Designing an antibody against a bacterial helix-turn-helix protein

The target is a bacterial helix-turn-helix protein. The surface the antibody covers includes a helix with exposed glutamine, glutamate and methionine, an adjoining loop rich in glycine and serine, and a patch bearing two arginines.

Target sequence: MNNDLEILGDNIRIERAKRKLTQEQLAEMCGSMSGQHLGKIEKGEIDIRTTTLFAILRALDCDLKDLIDLRGEKNGKS

Starting antibody Fv: VH: QVQLVQSGAEVKKPGASVKVSCKAFGYTFTDHFIHWVRQAPGQGLEWVGWILPNLDITRYAQKFQGRVTMTRDTSISTAYMELSRLRSDDTAVYYCARTGHDGGDLKISWGQGTMVTVSS VL: DIQMTQSPSSVSASVGDRVTIACQASQYIDDFLNWYQQRPGKAPQLLIYAASNLASGVPSRFSGSGSGTDFTLTINSLQPEDFATYYCQQVLVIPYTFGGGTKLEIK

A model of the two together, with the target as the first chain:
């Protein structure tokens, strides 16, 4: 629940930081989102739409499993 | 106030290259994307690509891949778009545009446009 | 690529009229859609972002609606300065494709 959103948000932050993107820059790659709004997503404060999640994945050029693995007990927890 | 000033009109022959410049004022140039959009005479708008100046990251529309190069010089706050192997259907006004969320609202500031004419 | 289809391609109207312009995406784009106004000889200007948000400084007679694939720009009580060409643009997936435009002309 809230922990899943926090795990997703933290992994978005990690993958963004690896690419040296600011929150505003990643948010702009996702269309109409502000960096402030992305900041809330990264803190797990927002239950995002699936289309928003897909926009983030495309912008980061990563797979969903890089951001969250709800079924895996190896390398991931939910 | 954000302002983008583009280089002047160009006339080119088929097969040549053109490089259009876009000098930015009134914001931190490295923090924001510069998009390039073109418009053939009497036609609609076509997205060409963007550059993120601080990381020198680019993305291009597939139809321009291999012919377009977007660069920048951060010391003079200037973005560039170069289009090679020009054809007559590359005749268009080329715009640069800066996007950002100033005060939480999306704002887009456009250059004045650069007419590129390709004629045989 | 996502195709954006605008209709009508042109419309004639009088000052004071209400005009609606449609934009349809070939794929689901949620609300990742911008509207622009372009006056002759000028660069485009942002009117609406995220399908329904008015850009700063845009008069309240402009409104946007829709989500998914079908979008509408509405101009209530046309003013002389509103005679221009209008474009939609999807901003979900590169290339960020524009609609073909709708030219709004004085009757």
């Amino acid at each position: 629940m809230n922990n899943d959103l926090e795990i997703l948000g933290d992994n978005i932050r990690i993958e963004r930081a690896k690419r040296k993107l600011t929150q505003e820059q990643l948010a702009e790659m996702c269309g109409s989102m502000s960096g402030q709004h992305l900041g809330k997503i990264e803190k797990g404060e927002i239950d995002i739409r699936t289309t928003t999640l897909f926009a983030i994945l495309r912008a980061l050029d990563c797979d969903l499993k890089d951001l969250i693995d709800l079924r895996g007990e190896k390398n991931g927890k939910s | 106030q954000v302002q983008l000033v583009q280089s002047g009109a160009e006339v080119k022959k088929p097969g040549a290259s053109v490089k259009v410049s876009c000098k930015a004022f009134g914001y931190t140039f490295t923090d924001h994307f510069i998009h390039w959009v073109r418009q053939a005479p009497g036609q609609g708008l076509e997205w060409v690509g963007w550059i993120l100046p601080n990381l020198d990251i680019t993305r291009y529309a597939q139809k321009f891949q291999g012919r377009v190069t977007m660069t920048r010089d951060t010391s003079i706050s200037t973005a560039y778009m170069e289009l090679s192997r020009l054809r007559s259907d590359d005749t268009a006004v080329y715009y640069c545009a800066r996007t950002g969320h100033d005060g939480g609202d999306l704002k887009i500031s456009w250059g004045q446009g650069t007419m590129v004419t390709v004629s045989s | 690529d996502i195709q954006m289809t605008q209709s009508p391609s042109s419309v004639s109207a009088s000052v004071g009229d209400r005009v609606t312009i449609a934009c349809q995406a070939s794929q689901y784009i949620d609300d990742f859609l911008n509207w622009y106004q372009q006056r002759p000889g000028k660069a485009p200007q942002l009117l609406i972002y995220a399908a329904s948000n008015l850009a700063s400084g845009v008069p309240s007679r402009f409104s946007g609606s829709g989500s998914g694939t079908d979008f509408t720009l509405t101009i209530n009580s046309l003013q002389p300065e509103d005679f221009a060409t209008y474009y939609c643009q999807q901003v979900l997936v590169i290339p960020y494709t524009f609609g073909g435009g709708t030219k709004l002309e004085i009757k």

Residues are numbered sequentially along each chain, not by an antibody scheme. Every structure and outcome here comes from computation rather than measurement. Each variant is made from the running best, initially the starting antibody, and compared with it.

Is predicted binding lost with heavy His32Arg, heavy Phe33Asn and light Phe32Val? Heavy His32 grazes target Glu28, heavy Phe33 rests on target Gln25, Glu28 and Met29, and light Phe32 covers target Cys30 and Gly31.

Result: Yes, it declines sharply, and the antibody cannot be placed reliably. Removing two aromatic contacts at once is a plausible cause.

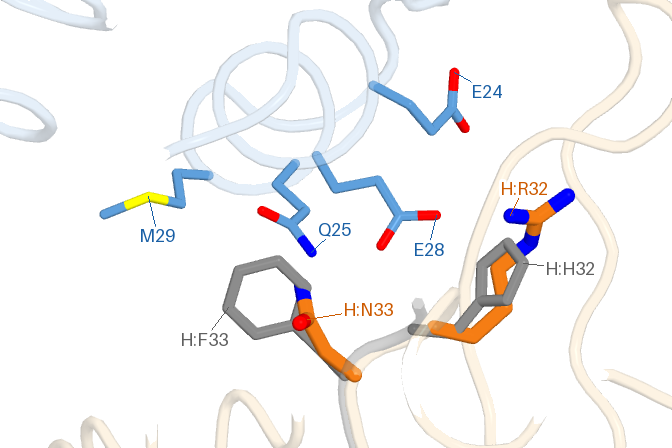
Heavy Phe33Asn and His32Arg are overlaid on the earlier pose near target Gln25, Glu28 and Met29, with old side chains gray, new ones orange and target residues blue. The close-ups each come from a single predicted structure, whose polar contacts are dashed; the text follows the consensus of the predictions, so the two can differ.

Would I regret ordering heavy His101Trp with light Val93Ile, going by predicted binding? Heavy His101, in CDR-H3, touches target Glu24, Met33 and Ser34, and hydrogen-bonds to Glu24 and the backbone of Ser32 and Met33. Light Val93 meets target Arg58.

Result: No, predicted binding improves, and this becomes the running best. Heavy Trp101 lies across target Ser32, Met33 and Ser34, keeping the backbone bonds with Glu24 and Met33, while light Ile93 stays against target Arg58. The broader ring may cover the loop better, though either substitution could contribute.

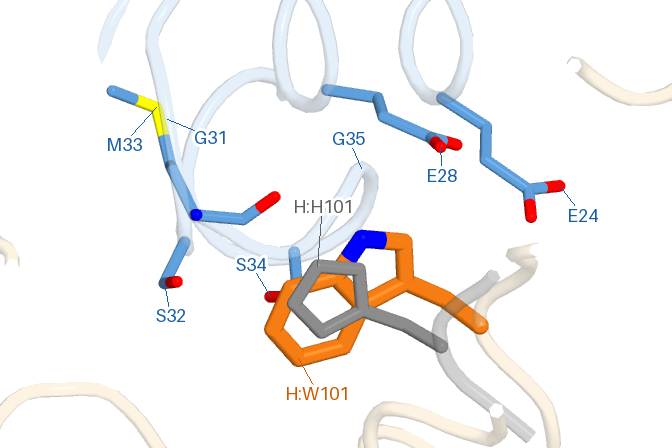
Heavy His101Trp is shown with target Glu24, Ser32, Met33 and Ser34.

If heavy Leu52Thr and Trp101Val were made, would predicted binding suffer? Heavy Leu52 leans on target Gln25, and heavy Trp101 covers the target loop.

Result: Yes, it would suffer badly, with no dependable arrangement of the complex. Both short, branched replacements probably fail to reach the surfaces their predecessors cover.

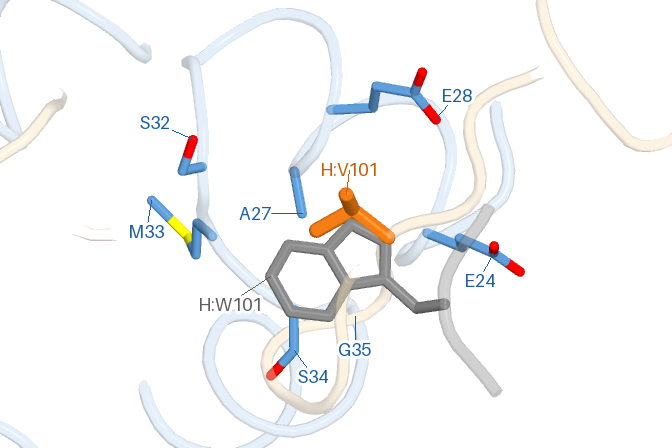
Heavy Trp101Val is overlaid on the earlier pose beside target Ser32, Met33 and Ser34.

Can you tell me whether heavy Phe33Ala with Trp101Pro improves or worsens predicted binding? The existing rings lie on the target's Gln25 helix and its adjoining loop, respectively.

Result: It worsens it greatly, leaving the antibody's position uncertain. Both substitutions remove contact area, and proline also lacks tryptophan's hydrogen-bond donors, which may add to the cost.

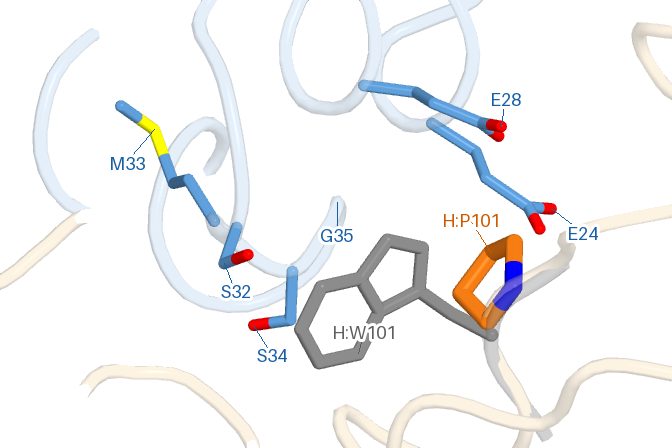
Heavy Trp101Pro is overlaid on the earlier pose near target Glu24, Met33 and Ser34.

Is predicted binding lost with heavy Phe33Tyr and Leu55Phe? Heavy Phe33 contacts target Gln25, Glu28 and Met29, while heavy Leu55 touches target Lys20 and Leu21.

Result: Yes, it falls steeply, and no trustworthy structure emerges. The added hydroxyl may be awkward to bury against the helix, or the new ring may fit poorly where leucine sits.

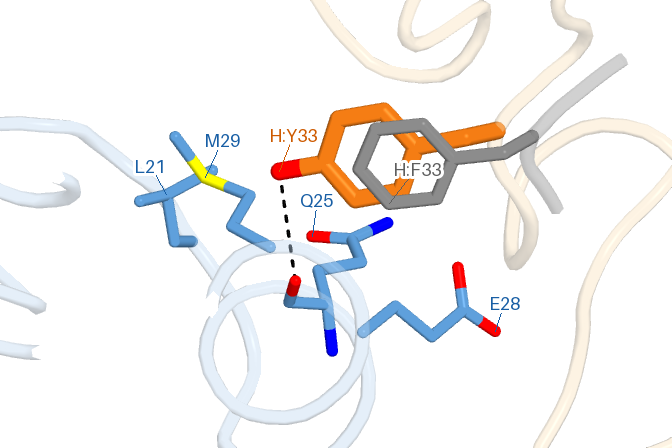
Heavy Phe33Tyr is shown with target Leu21, Gln25, Glu28 and Met29.

Would I regret ordering heavy Phe33Ala, heavy Trp101Pro and light Val91Leu? The two heavy-chain rings cover the target's helix and loop, and light Val91 sits against target Gly31.

Result: Probably; predicted binding gets much worse, with no settled placement. The heavy pair fares very poorly without the light substitution too, so this says only that light Leu91 cannot rescue it.

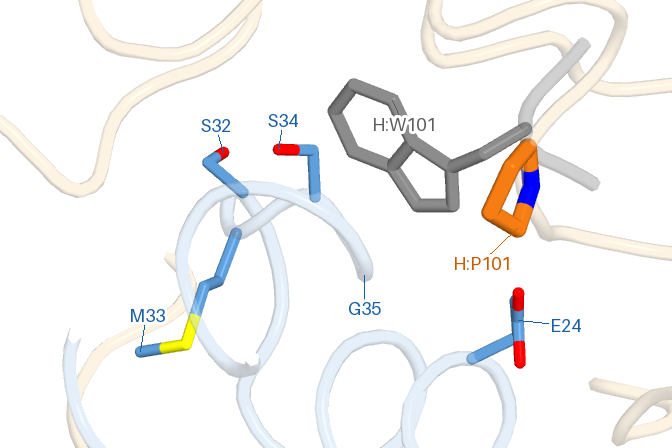
Heavy Trp101Pro is shown with target Glu24, Ser32, Met33 and Ser34.

If heavy Gly100Lys and light Ala50Trp were made, would predicted binding suffer? Heavy Gly100 only brushes target Glu24 and Glu28, as light Ala50 does target Ser32.

Result: Yes, it would suffer severely. The model is too uncertain to show whether lysine reaches either glutamate. A bulky tryptophan beside the target loop or a poorly accommodated charge could be responsible.

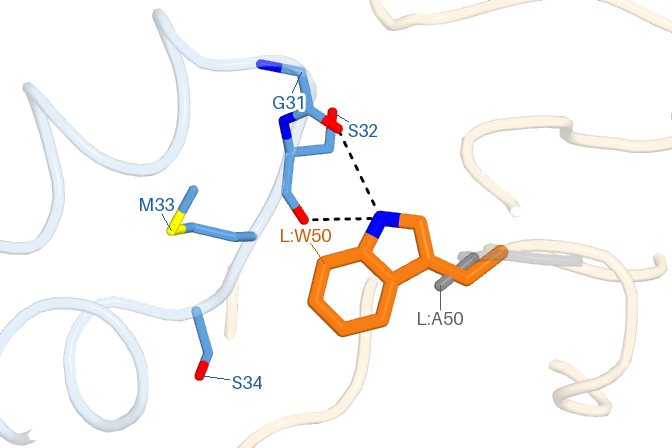
Light Ala50Trp is shown beside target Gly31 through Ser34.

Does combining heavy Phe33Asn, Leu52Asp and Gly104Arg improve or worsen predicted binding? Heavy Phe33 and Leu52 both lie against the target helix at Gln25, and heavy Gly104 skims target Ser34.

Result: It worsens it markedly, and the contacts cannot be read with confidence. Trading two hydrophobic side chains for small polar ones likely undermines the fit on the helix, although arginine's share is not isolated.

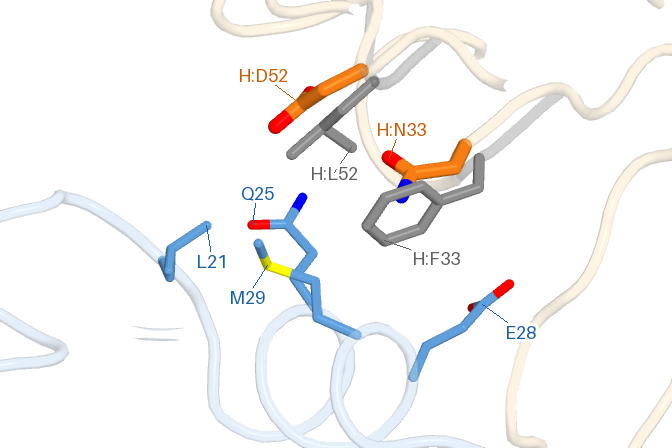
Heavy Phe33Asn and Leu52Asp are overlaid on the earlier pose near target Gln25, Glu28 and Met29.

Is predicted binding lost with heavy Phe33Pro and light Tyr49Asn? Heavy Phe33 spans target Gln25, Glu28 and Met29, whereas light Tyr49, in the framework, has no consistent target contact.

Result: No, it is roughly preserved, and the running best stays. Proline touches only target Glu28, but light Asn49 hydrogen-bonds to target Ser32. The heavy Thr30 backbone also bonds to target Gln25, and heavy His32 settles against target Glu28. These gains may offset the missing ring.

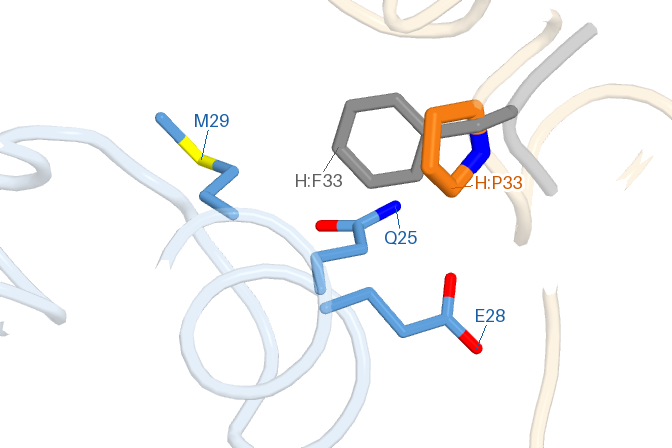
Heavy Phe33Pro is shown with target Gln25, Glu28 and Met29.

Is heavy Trp101Phe with light Ile93Val something I'd regret ordering? Heavy Trp101 covers the target loop and bonds to its Met33 backbone, while light Ile93 rests on target Arg58.

Result: Probably; predicted binding gets worse. Phenylalanine still covers the loop but, lacking tryptophan's ring NH, loses that bond, and valine scarcely reaches target Arg58. Either loss could explain the decline.

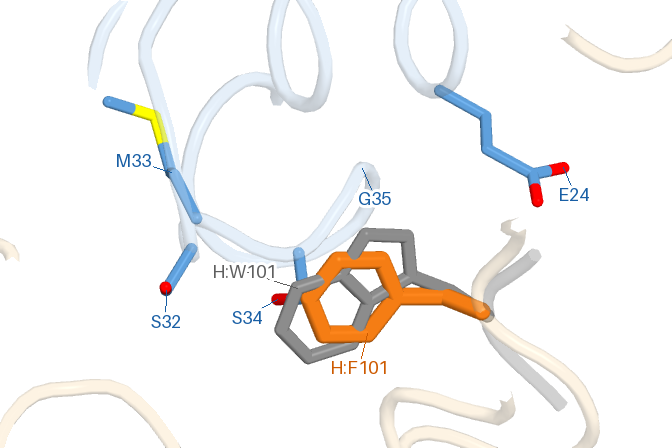
Heavy Trp101Phe is shown with target Ser32, Met33 and Ser34.

If heavy Gly104Arg and light Asp31Glu were made, would predicted binding suffer? Heavy Gly104 grazes target Ser34, and light Asp31 forms a salt bridge with target Arg49.

Result: No, it would hold about steady, and neither substitution is kept. Arginine merely brushes target Gln36, and glutamate makes no lasting contact. This particular salt bridge therefore seems dispensable.

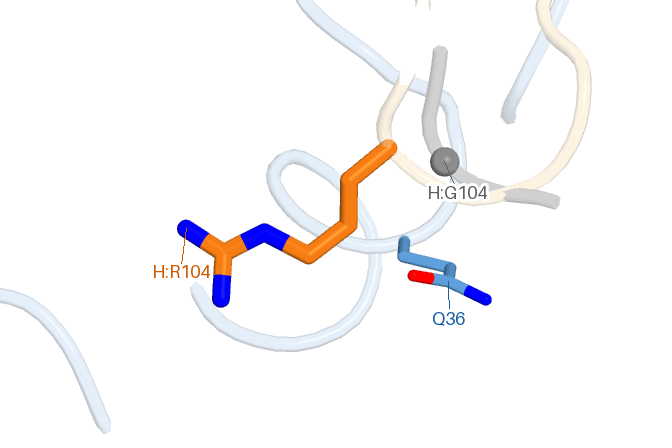
Heavy Gly104Arg is shown near target Gln36.

Can you tell me whether heavy Gly100Leu with light Ala50Val and Val91Leu improves or worsens predicted binding? Heavy Gly100 skims target Glu24 and Glu28, light Ala50 grazes target Ser32, and light Val91 rests on target Gly31.

Result: It improves it, and all three enter the running best. Heavy Leu100 and light Val50 make only faint contact, light Leu91 stays on target Gly31, and the light Leu92 backbone gains a hydrogen bond to target Arg58. The added bulk may reseat CDR-L3, but no single substitution can be credited.

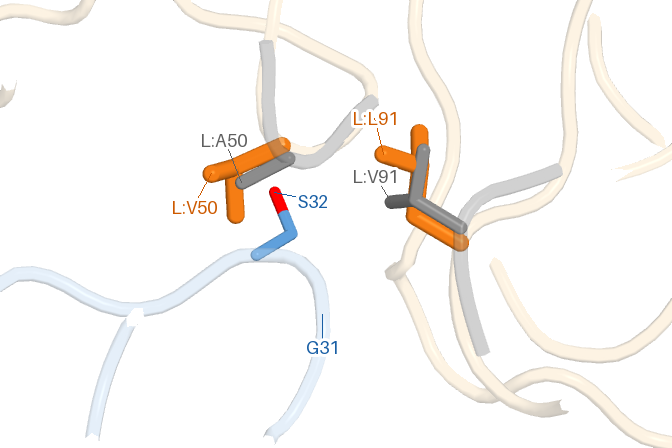
Light Val91Leu and Ala50Val are shown with target Gly31 and Ser32.

Is predicted binding lost with heavy Asn54His and light Asp30Tyr? Heavy Asn54 now hardly reaches target Gln25. Light Asp30 lies against target Arg49 and Thr51, forming a salt bridge with the arginine.

Result: Yes, it drops sharply, and the complex has no reliable geometry. Replacing a paired negative charge with a large neutral ring is a likely cause, though histidine may contribute.

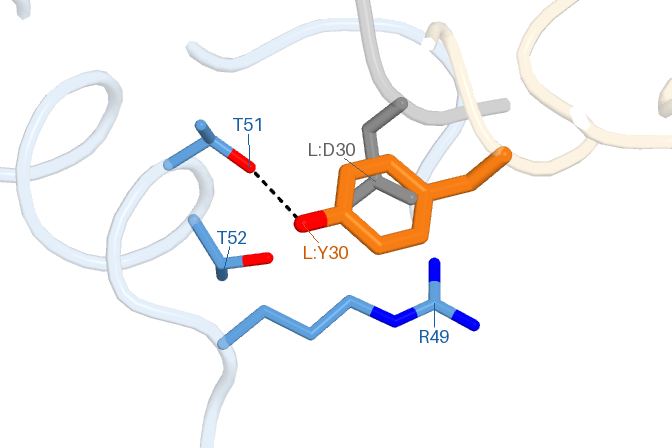
Light Asp30Tyr is shown with target Arg49, Thr51 and Thr52.

Would I regret ordering heavy Leu55Trp with light Leu92Tyr? Heavy Leu55 touches target Lys20, while light Leu92 contacts target Thr51 and bonds through its backbone to target Arg58.

Result: Probably; predicted binding gets far worse, without a credible placement. Large aromatics may crowd one or both sites, perhaps displacing that backbone bond.

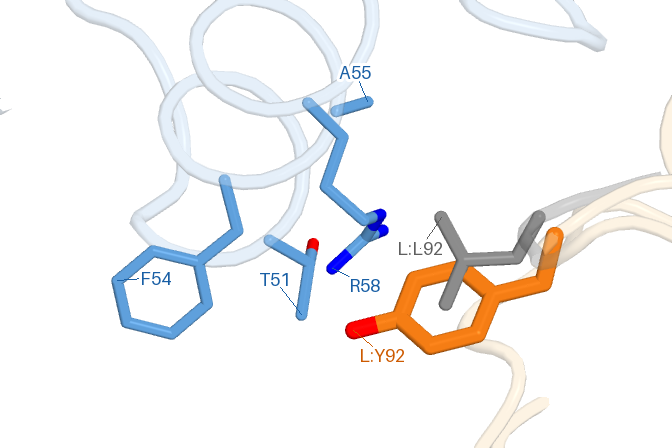
Light Leu92Tyr is shown with target Thr51, Phe54, Ala55 and Arg58.

If heavy Phe33Tyr and Leu55Ser were made, would predicted binding suffer? Heavy Phe33 sits on target Gln25, Glu28 and Met29, and heavy Leu55 on target Lys20.

Result: Yes, it would suffer greatly, leaving the contacts unresolved. Tyrosine fares badly alongside both a larger and a smaller residue at heavy 55, which casts suspicion on its hydroxyl. Both variants also lose the leucine, however.

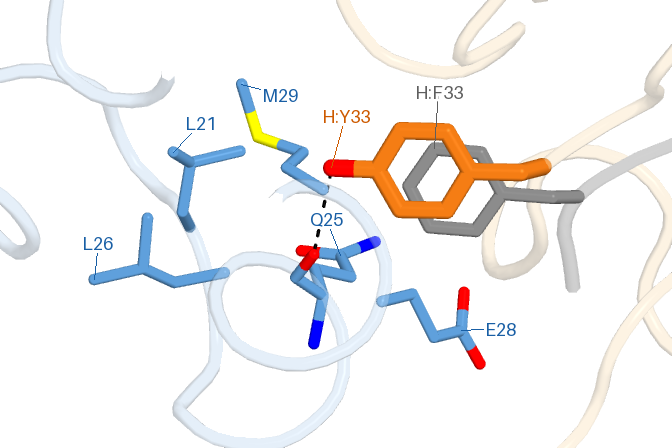
Heavy Phe33Tyr is shown among target Gln25, Leu26, Glu28 and Met29.

Does heavy Asn54Thr with light Tyr28Thr improve or worsen predicted binding? Heavy Asn54 lightly touches target Gln25, as light Tyr28 does target Thr51.

Result: It worsens it. Both threonines remain marginal contacts, but light Asp30 and Leu92 stop packing against target Thr51, although the aspartate gains a hydrogen bond to it. The tyrosine may help position its neighbours.

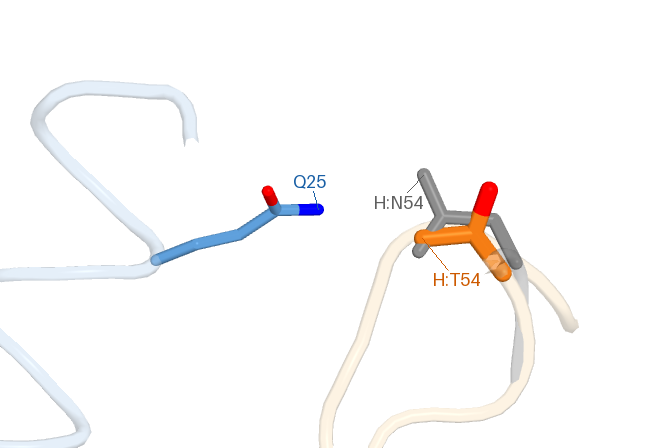
Heavy Asn54Thr is shown beside target Gln25.

Is predicted binding lost with heavy Asn54Asp and Gly104Asp? The existing residues make only glancing contact with target Gln25 and Ser34, respectively.

Result: No, predicted binding is gained, and this becomes the running best. Heavy Asp54 hydrogen-bonds to target Gln25, and heavy Asp104 to target Ser34. Carboxylates are good acceptors for amide and hydroxyl donors, so either new bond, or both, may account for the gain.

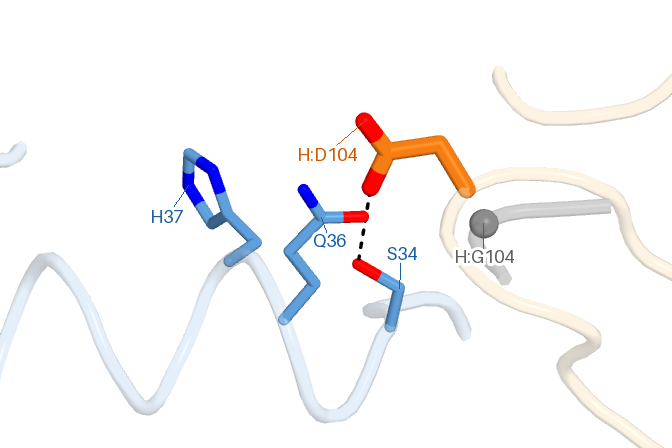
Heavy Gly104Asp is shown with target Ser34, Gln36 and His37.

Is heavy Trp101Arg with Asp104Leu something I'd regret ordering? Heavy Trp101 covers target Ser32 through Ser34 and bonds to the target Met33 backbone, while heavy Asp104 bonds to target Ser34.

Result: Probably; predicted binding gets much worse, and no convincing complex forms in the model. Flexible, charged arginine is likely a poor substitute for the broad ring, and leucine's side chain cannot accept a hydrogen bond.

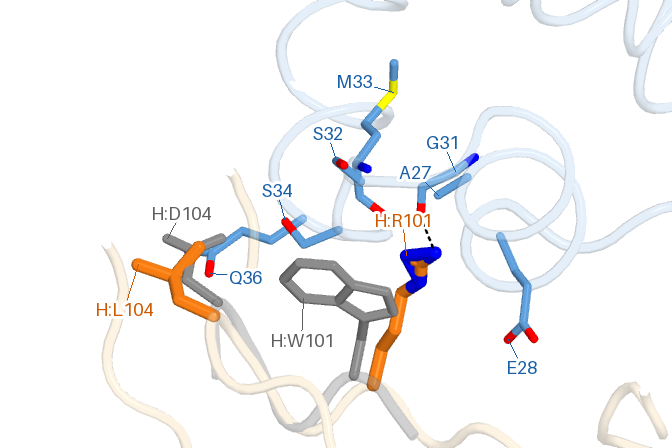
Heavy Trp101Arg and Asp104Leu are shown with target Ser32, Met33, Ser34 and Gln36.

The best design overall carries heavy Asn54Asp, Gly100Leu, His101Trp and Gly104Asp, with light Ala50Val, Val91Leu and Val93Ile. Its predicted binding is far better than the starting antibody's, and its interface is modelled with moderate confidence.

Final sequence: VH: QVQLVQSGAEVKKPGASVKVSCKAFGYTFTDHFIHWVRQAPGQGLEWVGWILPDLDITRYAQKFQGRVTMTRDTSISTAYMELSRLRSDDTAVYYCARTLWDGDDLKISWGQGTMVTVSS VL: DIQMTQSPSSVSASVGDRVTIACQASQYIDDFLNWYQQRPGKAPQLLIYVASNLASGVPSRFSGSGSGTDFTLTINSLQPEDFATYYCQQLLIIPYTFGGGTKLEIK

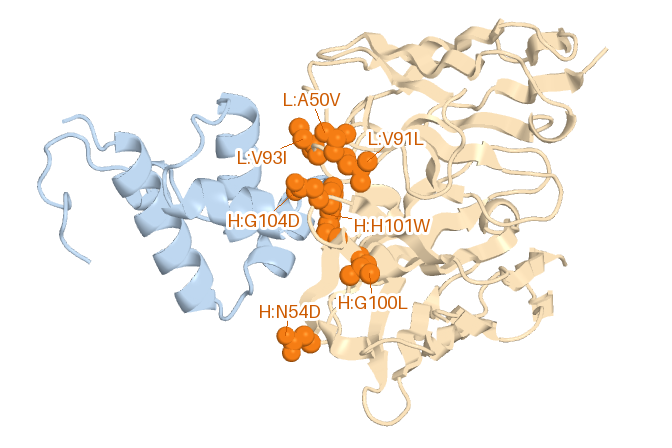
The final complex shows the target in pale blue and the antibody in pale orange, with side chains that differ from the start as orange spheres.

What does this target want from a binder? On its Gly31 to Ser34 loop, the predictions favor a broad ring with a hydrogen-bond donor, tryptophan, at heavy 101 and an acceptor, aspartate, at heavy 104, with hydrophobic light Phe32 and Leu91 alongside. On its Gln25 to Met29 helix, they favor hydrophobic cover from heavy Phe33, Trp50 and Leu52, plus hydrogen bonds from heavy Asp54 and Thr99. At its arginine patch, they favor an acid at light 30 facing target Arg49, and aliphatic light Leu92 and Ile93 by target Thr51 and Arg58.

The predictions argue against replacing heavy Trp101 or light Asp30, and against large aromatics at heavy 55, light 50 or light 92. At heavy 100, leucine appears a safer choice than lysine. Heavy Phe33 is best retained, since its only tolerated replacement, proline, comes with new contacts elsewhere. Because the substitutions come in groups, each preference for a single position remains an inference.